Tuning a minibinder against a FeoC domain protein

The target was the transcriptional regulator HTH-type FeoC domain-containing protein from Gammaproteobacteria.

Target sequence: MASLLDLKKFIAEKKVVNLSLLLQTFQTNKEEIVAILDLLIRKGCVKKCIKTPACATRCFKCQPESFALYQWIEPVTRT

Starting minibinder: SNPPPPMSERQMRAFANWAARIIEQNPEEIDEVLDELEDTEIDAKMFLKIIKERASPKSKNLKRLIKRLEKLIKRLEAQ

Predicted starting complex, target first:
Amino acid sequence: MASLLDLKKFIAEKKVVNLSLLLQTFQTNKEEIVAILDLLIRKGCVKKCIKTPACATRCFKCQPESFALYQWIEPVTRT
Amino acid sequence: SNPPPPMSERQMRAFANWAARIIEQNPEEIDEVLDELEDTEIDAKMFLKIIKERASPKSKNLKRLIKRLEKLIKRLEAQ
Repeated sequence: MASLLDLKKFIAEKKVVNLSLLLQTFQTNKEEIVAILDLLIRKGCVKKCIKTPACATRCFKCQPESFALYQWIEPVTRT
Repeated sequence: SNPPPPMSERQMRAFANWAARIIEQNPEEIDEVLDELEDTEIDAKMFLKIIKERASPKSKNLKRLIKRLEKLIKRLEAQ
């Protein structure tokens, strides 16, 4: 079972993750992970990056969401 | 710089289903979920609607979430 804290911590530690890694790491489905990522993007914690097309040409199971990269945005930690 | 669009009902339902499962086991996650919703009145209202539909009468943690959400929404409406 995935917690929101665990998901945020994992992404922050990895810096860049793809959707497949998140689905394998956390016991949840694609729709739930995407919804959580959308919220984190809205908060400015995560940025969605476009993957290169090289993967898409070699794999007939590749989907844009499956190969999207999500980058952790380091907050300005100054107080 | 433009605010992001509100989440669709499908996306919000996916998030709410996940959040309900997490909070039933980890009530401390309520604060994290509220933090993700505090910027957008429309999203918070839709989330609350879905949680009320899903919440079991036996779940004390989800009832607490509902009370916290209602207070958040009143605060957002006052702004």

All the structures and binding outcomes here were predicted by computer, and none was measured.

We began with M7R and E32A, which gave a binder predicted to be looser than the starting design, our first baseline. The binder's Met7, in its opening loop, had rested against the target's Leu39 and Arg42, and its Glu32, in helix 2, against the target's Leu5. The variant could not be placed reliably, so we can only infer that adding a positive charge near that arginine, shortening the glutamate, or both did harm.

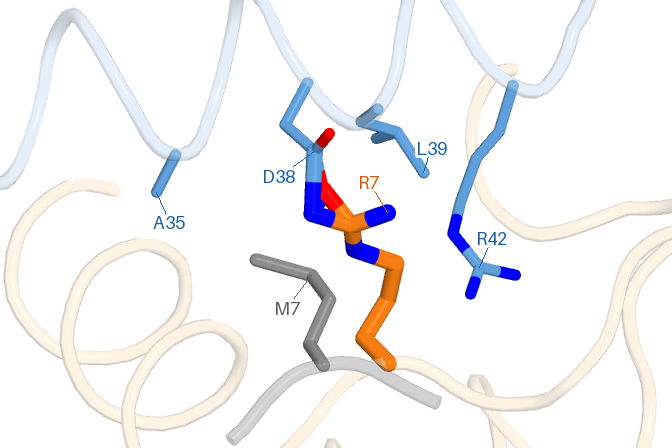
M7R near the target's Ala35, Asp38, Leu39 and Arg42, with the old side chain in gray, the new in orange and target residues in blue. Here and below, any dashes link polar atoms that lie close in one sampled model; the text follows the consensus of the predictions, so the two can differ.

Next came N17D and V33L, and predicted binding deteriorated. The binder's Asn17, in helix 1, had only grazed the target's Glu32, and its Val33, in helix 2, the target's Leu4. Again the pose was uncertain. An aspartate might repel that glutamate and a leucine might crowd its neighbours, but such faint contacts explained little.

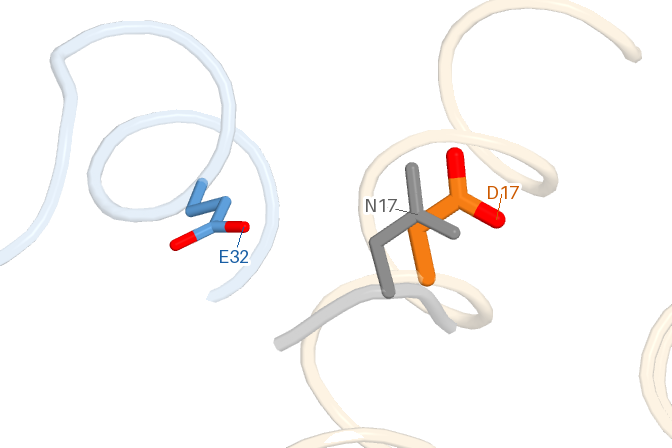
N17D beside the target's Glu32.

Versus the baseline, the variant with I22V and E29M was probably a far weaker binder. The binder's Ile22, in helix 1, had covered the target's first three residues, while its Glu29, in helix 2, lay against the target's Ser3 and hydrogen-bonded to the backbone of Leu4. No trustworthy pose emerged, but methionine cannot stand in for a carboxylate, so losing that bond was a plausible cause.

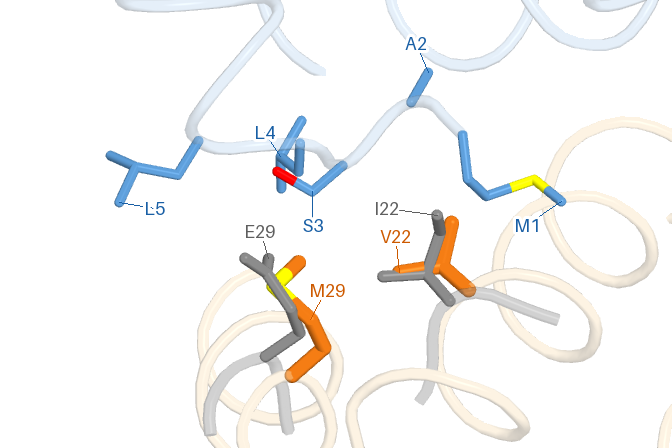
E29M and I22V by the target's Met1, Ala2, Ser3, Leu4 and Leu5.

With R21Y and I22Y, affinity probably sank far below the baseline. The binder's Arg21, in helix 1, had formed a salt bridge with the target's Glu32, which tyrosine cannot do, and a ring replacing Ile22 may have been too bulky for the target's N-terminus. Without a dependable pose, both ideas remained guesses.

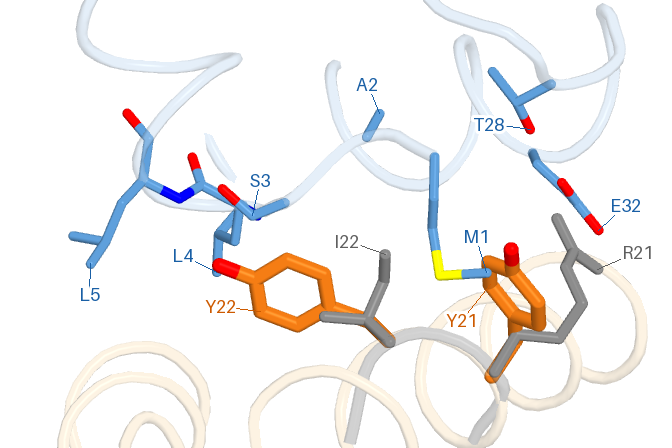
R21Y and I22Y, laid onto the earlier design's pose, near the target's Met1 through Leu5, Thr28 and Glu32.

Relative to the baseline, P4L and E36L made the modelled interaction stronger. In the binder's opening loop, leucine leaned on the target's Arg42 just as proline had. In helix 2, Glu36 had touched the target's Leu4 and paired with its Lys8; the new leucine gave up that salt bridge and lay against both Leu4 and Leu39 of the target. Joining those greasy side chains may have outweighed the lost charge pair, as well as a hydrogen bond lost between the binder's Trp18 and the target's Ala2 backbone. Both swaps entered the baseline.

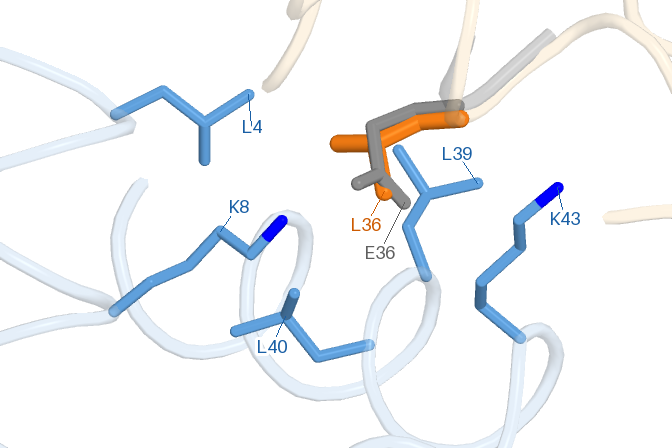
E36L among the target's Leu4, Lys8, Leu39, Leu40 and Lys43.

Predicted affinity following I22S and K58D turned out about the same. The binder's Ile22 had been resting on the target's Met1, whereas serine merely brushed Ala2, Ser3 and Leu4. Binder position 58, in a loop, made no lasting contact either way. Hydrogen bonds returned from the binder's Gln11 to the target's Asp38 and from its Trp18 to the target's Ala2 backbone, perhaps compensating. We kept the baseline.

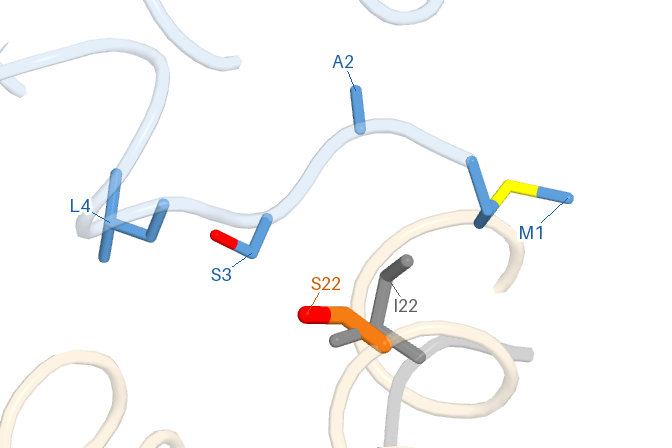
I22S beside the target's Met1, Ala2, Ser3 and Leu4.

The following round tested P5E and I22V, and the result was predicted to bind about as tightly as the baseline. Binder position 5 hydrogen-bonded to the target's Arg42 through its backbone, which glutamate could do as well as proline. Valine at 22 kept the target's Met1 and added Ser3. At the target's Arg42, the binder's Asp43 gained a salt bridge while its Leu4 lost contact. Neither swap was kept, but valine's being tolerated here cast suspicion on E29M in the earlier pairing.

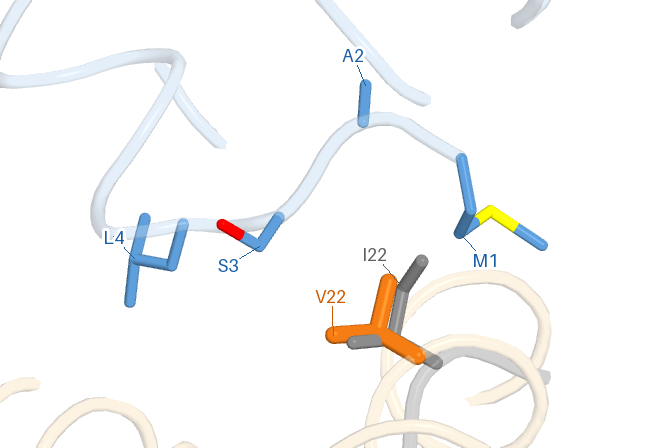
I22V beside the target's Met1, Ala2, Ser3 and Leu4.

Then came L36E and E38Q, and computed binding fell. Back at binder position 36, glutamate recovered the salt bridge to the target's Lys8 but gave up the packing with its Leu4 and Leu39. Also in helix 2, glutamine at 38 lost the glutamate's salt bridge to the target's Lys43. This fitted a preference for leucine at 36, although the second swap could have contributed.

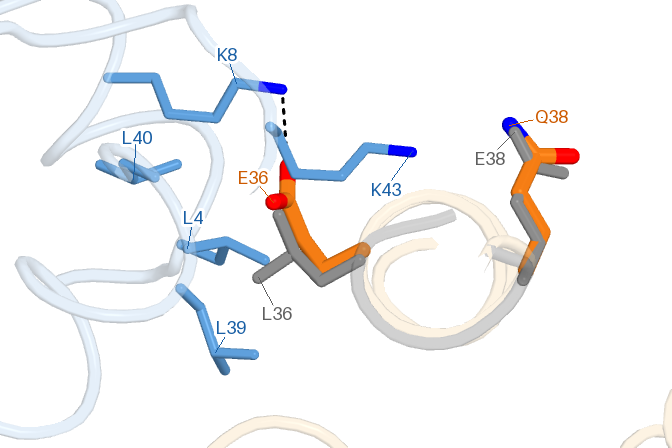
L36E and E38Q near the target's Leu4, Lys8, Leu39, Leu40 and Lys43.

Against the baseline, the variant with R10E and D35Y was probably an equally good binder. Reversing the charge at binder position 10, in helix 1, broke a salt bridge to the target's Glu31. In helix 2, tyrosine at 35 kept the backbone hydrogen bond to the target's Lys43 but traded aspartate's salt bridge for contact along that lysine. Either those charge pairs mattered little or the ring made up for them. The baseline stood.

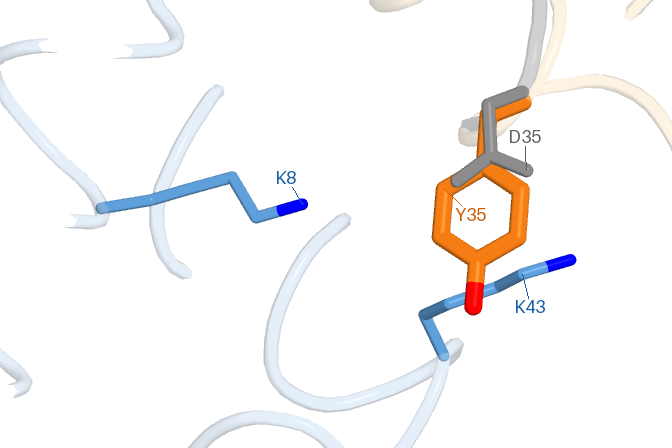
D35Y near the target's Lys8 and Lys43.

With W18F and T40S, affinity probably rose above the baseline. The binder's Trp18, in helix 1, had sat against the target's Ser3, Leu4, Glu32 and Ile36. Phenylalanine held the last three, let go of Ser3 and reached Ala2 and Thr28, while the binder's Ile22 gained contact with the target's Leu4. Binder position 40, in a loop, stayed clear of the target. A better fit for the smaller ring was the likelier explanation, though it was never tested alone. Both swaps were carried forward.

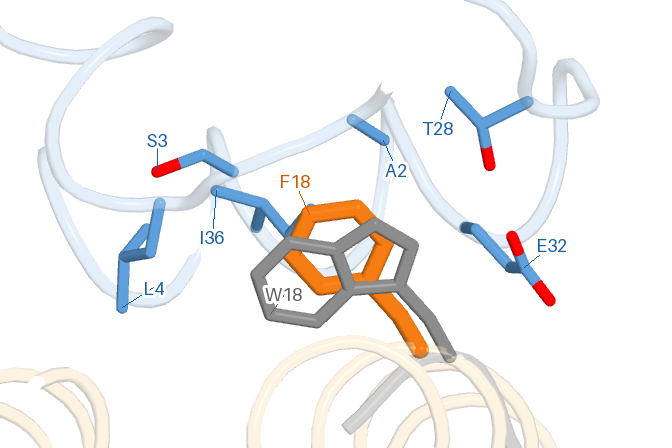
W18F among the target's Ala2, Ser3, Leu4, Thr28, Glu32 and Ile36.

Q25A and I42M made the modelled interaction neither stronger nor weaker. The binder's Gln25, in helix 1, had only skimmed the target's Met1 and Ala2, so alanine had little to lose, and position 42, in the binder's helix 3, had no persistent contact before or after. We kept neither.

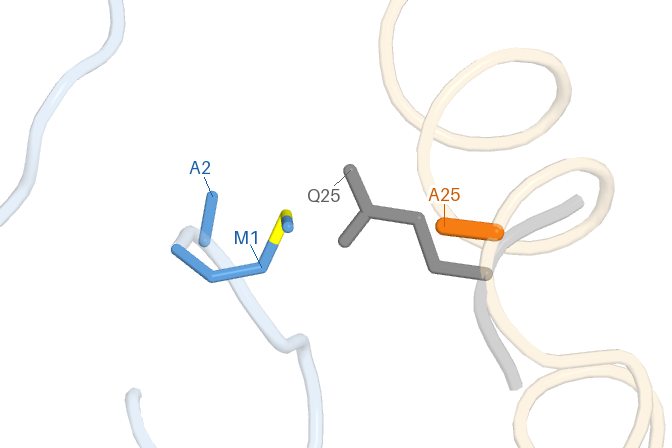
Q25A near the target's Met1 and Ala2.

Predicted affinity following M7R and N17S turned out lower. The binder's Met7 had nestled against the target's Ala35, Leu39 and Arg42. Arginine instead lay against the target's Asp38 and hydrogen-bonded to its backbone, with its positive charge close to Arg42. The binder's Leu4 and Pro5 lost their hold on that same arginine, and its Phe18 slipped off the target's Ala2. Serine at 17 gained a hydrogen bond to the target's Glu32, evidently not enough. Both variants carrying M7R had now fared worse, suggesting that this spot disfavors a positive charge.

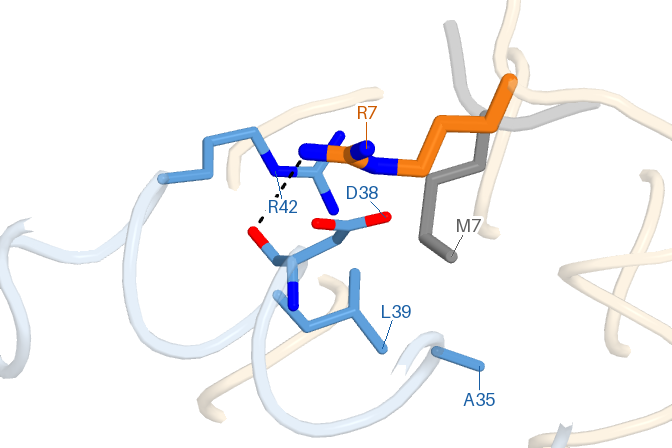
M7R near the target's Ala35, Asp38, Leu39 and Arg42.

We then looked at E29D and E38Q, which gave a binder predicted to be about as tight as the baseline. Aspartate at binder position 29 lost the hydrogen bond to the target's Ser3 but kept those to the backbone of Leu4 and Leu5. Carboxylates suit the exposed amide groups at the start of a helix, which may be why the shorter acid served. Glutamine at 38 again lost the salt bridge to the target's Lys43, and its apparent harmlessness here pointed to L36E as the cause of the earlier drop. The baseline stayed.

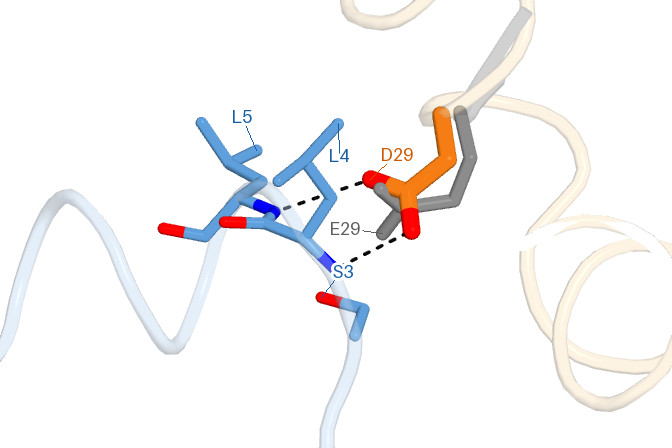
E29D beside the target's Ser3, Leu4 and Leu5.

For A14G and I22V, computed binding declined. The binder's Ala14, in helix 1, had fitted against the target's Glu31 and Glu32, while glycine made only glancing contact with Glu32 and Ala35. Valine at 22 kept the target's Ala2 but lost its Leu4. Glycine removes a methyl group and tends to loosen a helix, so either effect could have added to the loss.

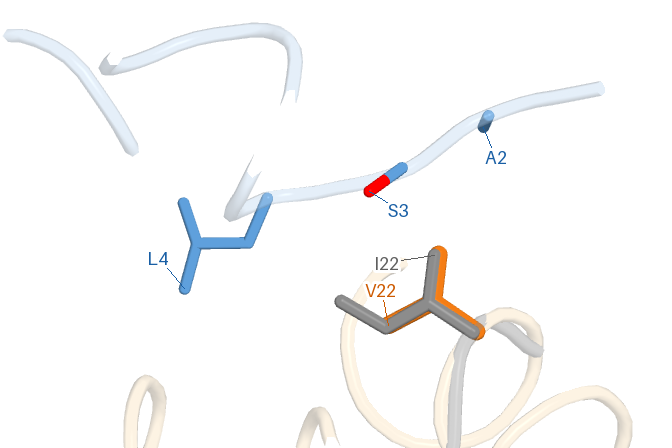
I22V beside the target's Ala2, Ser3 and Leu4.

Compared with the baseline, the variant with A14G and D39Q was probably the weaker binder. Glycine again gave up alanine's snug fit. In the loop after helix 2, the binder's Asp39 had paired with the target's Lys43, whereas glutamine only brushed Leu39, Arg42 and Lys43. Glycine was common to both declines, which implicated it without clearing its partners.

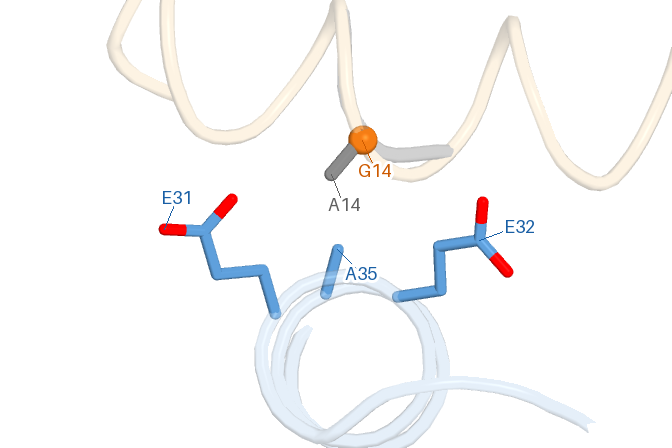
A14G near the target's Glu31, Glu32 and Ala35.

With I22S and E28K, affinity probably climbed above the baseline. The binder's Ile22 had touched the target's Ala2 and Leu4; serine stayed against Ala2 and hydrogen-bonded to its backbone. The binder's Phe18 gained contact with the target's Ser3, and its Glu29 with the target's Leu4. Position 28, in the binder's helix 2, made no sustained contact as either residue. Since I22S had been part of a neutral round while Trp18 was present, its value may have depended on Phe18, or the lysine may have helped indirectly. Both swaps were kept.

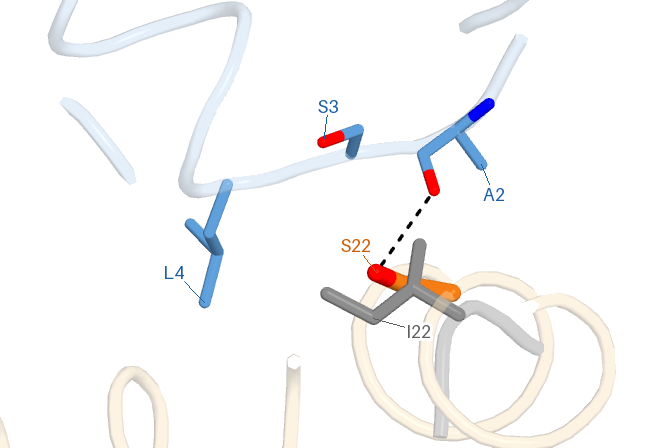
I22S beside the target's Ala2, Ser3 and Leu4.

That gave the best design overall, carrying P4L, W18F, I22S, E28K, E36L and T40S. It was predicted to bind far better than the start, with a confidently modelled interface.

Final minibinder: SNPLPPMSERQMRAFANFAARSIEQNPKEIDEVLDLLEDSEIDAKMFLKIIKERASPKSKNLKRLIKRLEKLIKRLEAQ

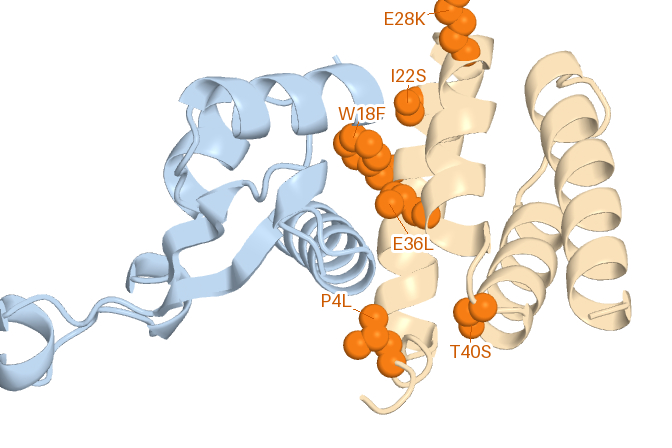
The whole final complex, with the target pale blue, the binder pale orange and side chains that differ from the start as orange spheres.

So what did this target want? Bearing in mind that swaps always came in pairs, the predictions favored a hydrophobic centre, with the binder's Phe15, Phe18 and Leu36 covering the target's Leu4, Ile36 and Leu39, and its Met7 lying against the target's Leu39 and Arg42. At the target's N-terminus, they favored an acid at binder position 29 to meet the backbone and, alongside Phe18, accommodated a small hydrogen-bonding serine at 22. They also favored keeping alanine at binder position 14.

Around the rim, the best design paired its Arg21 with the target's Glu32 and its Asp39 with the target's Lys43, and variants lacking either fared worse, while the salt bridges from binder positions 10, 35 and 38 looked more negotiable. The predictions argued against arginine at binder position 7, glycine at 14, methionine at 29, paired tyrosines at 21 and 22, and giving up the leucine at 36 for a salt bridge.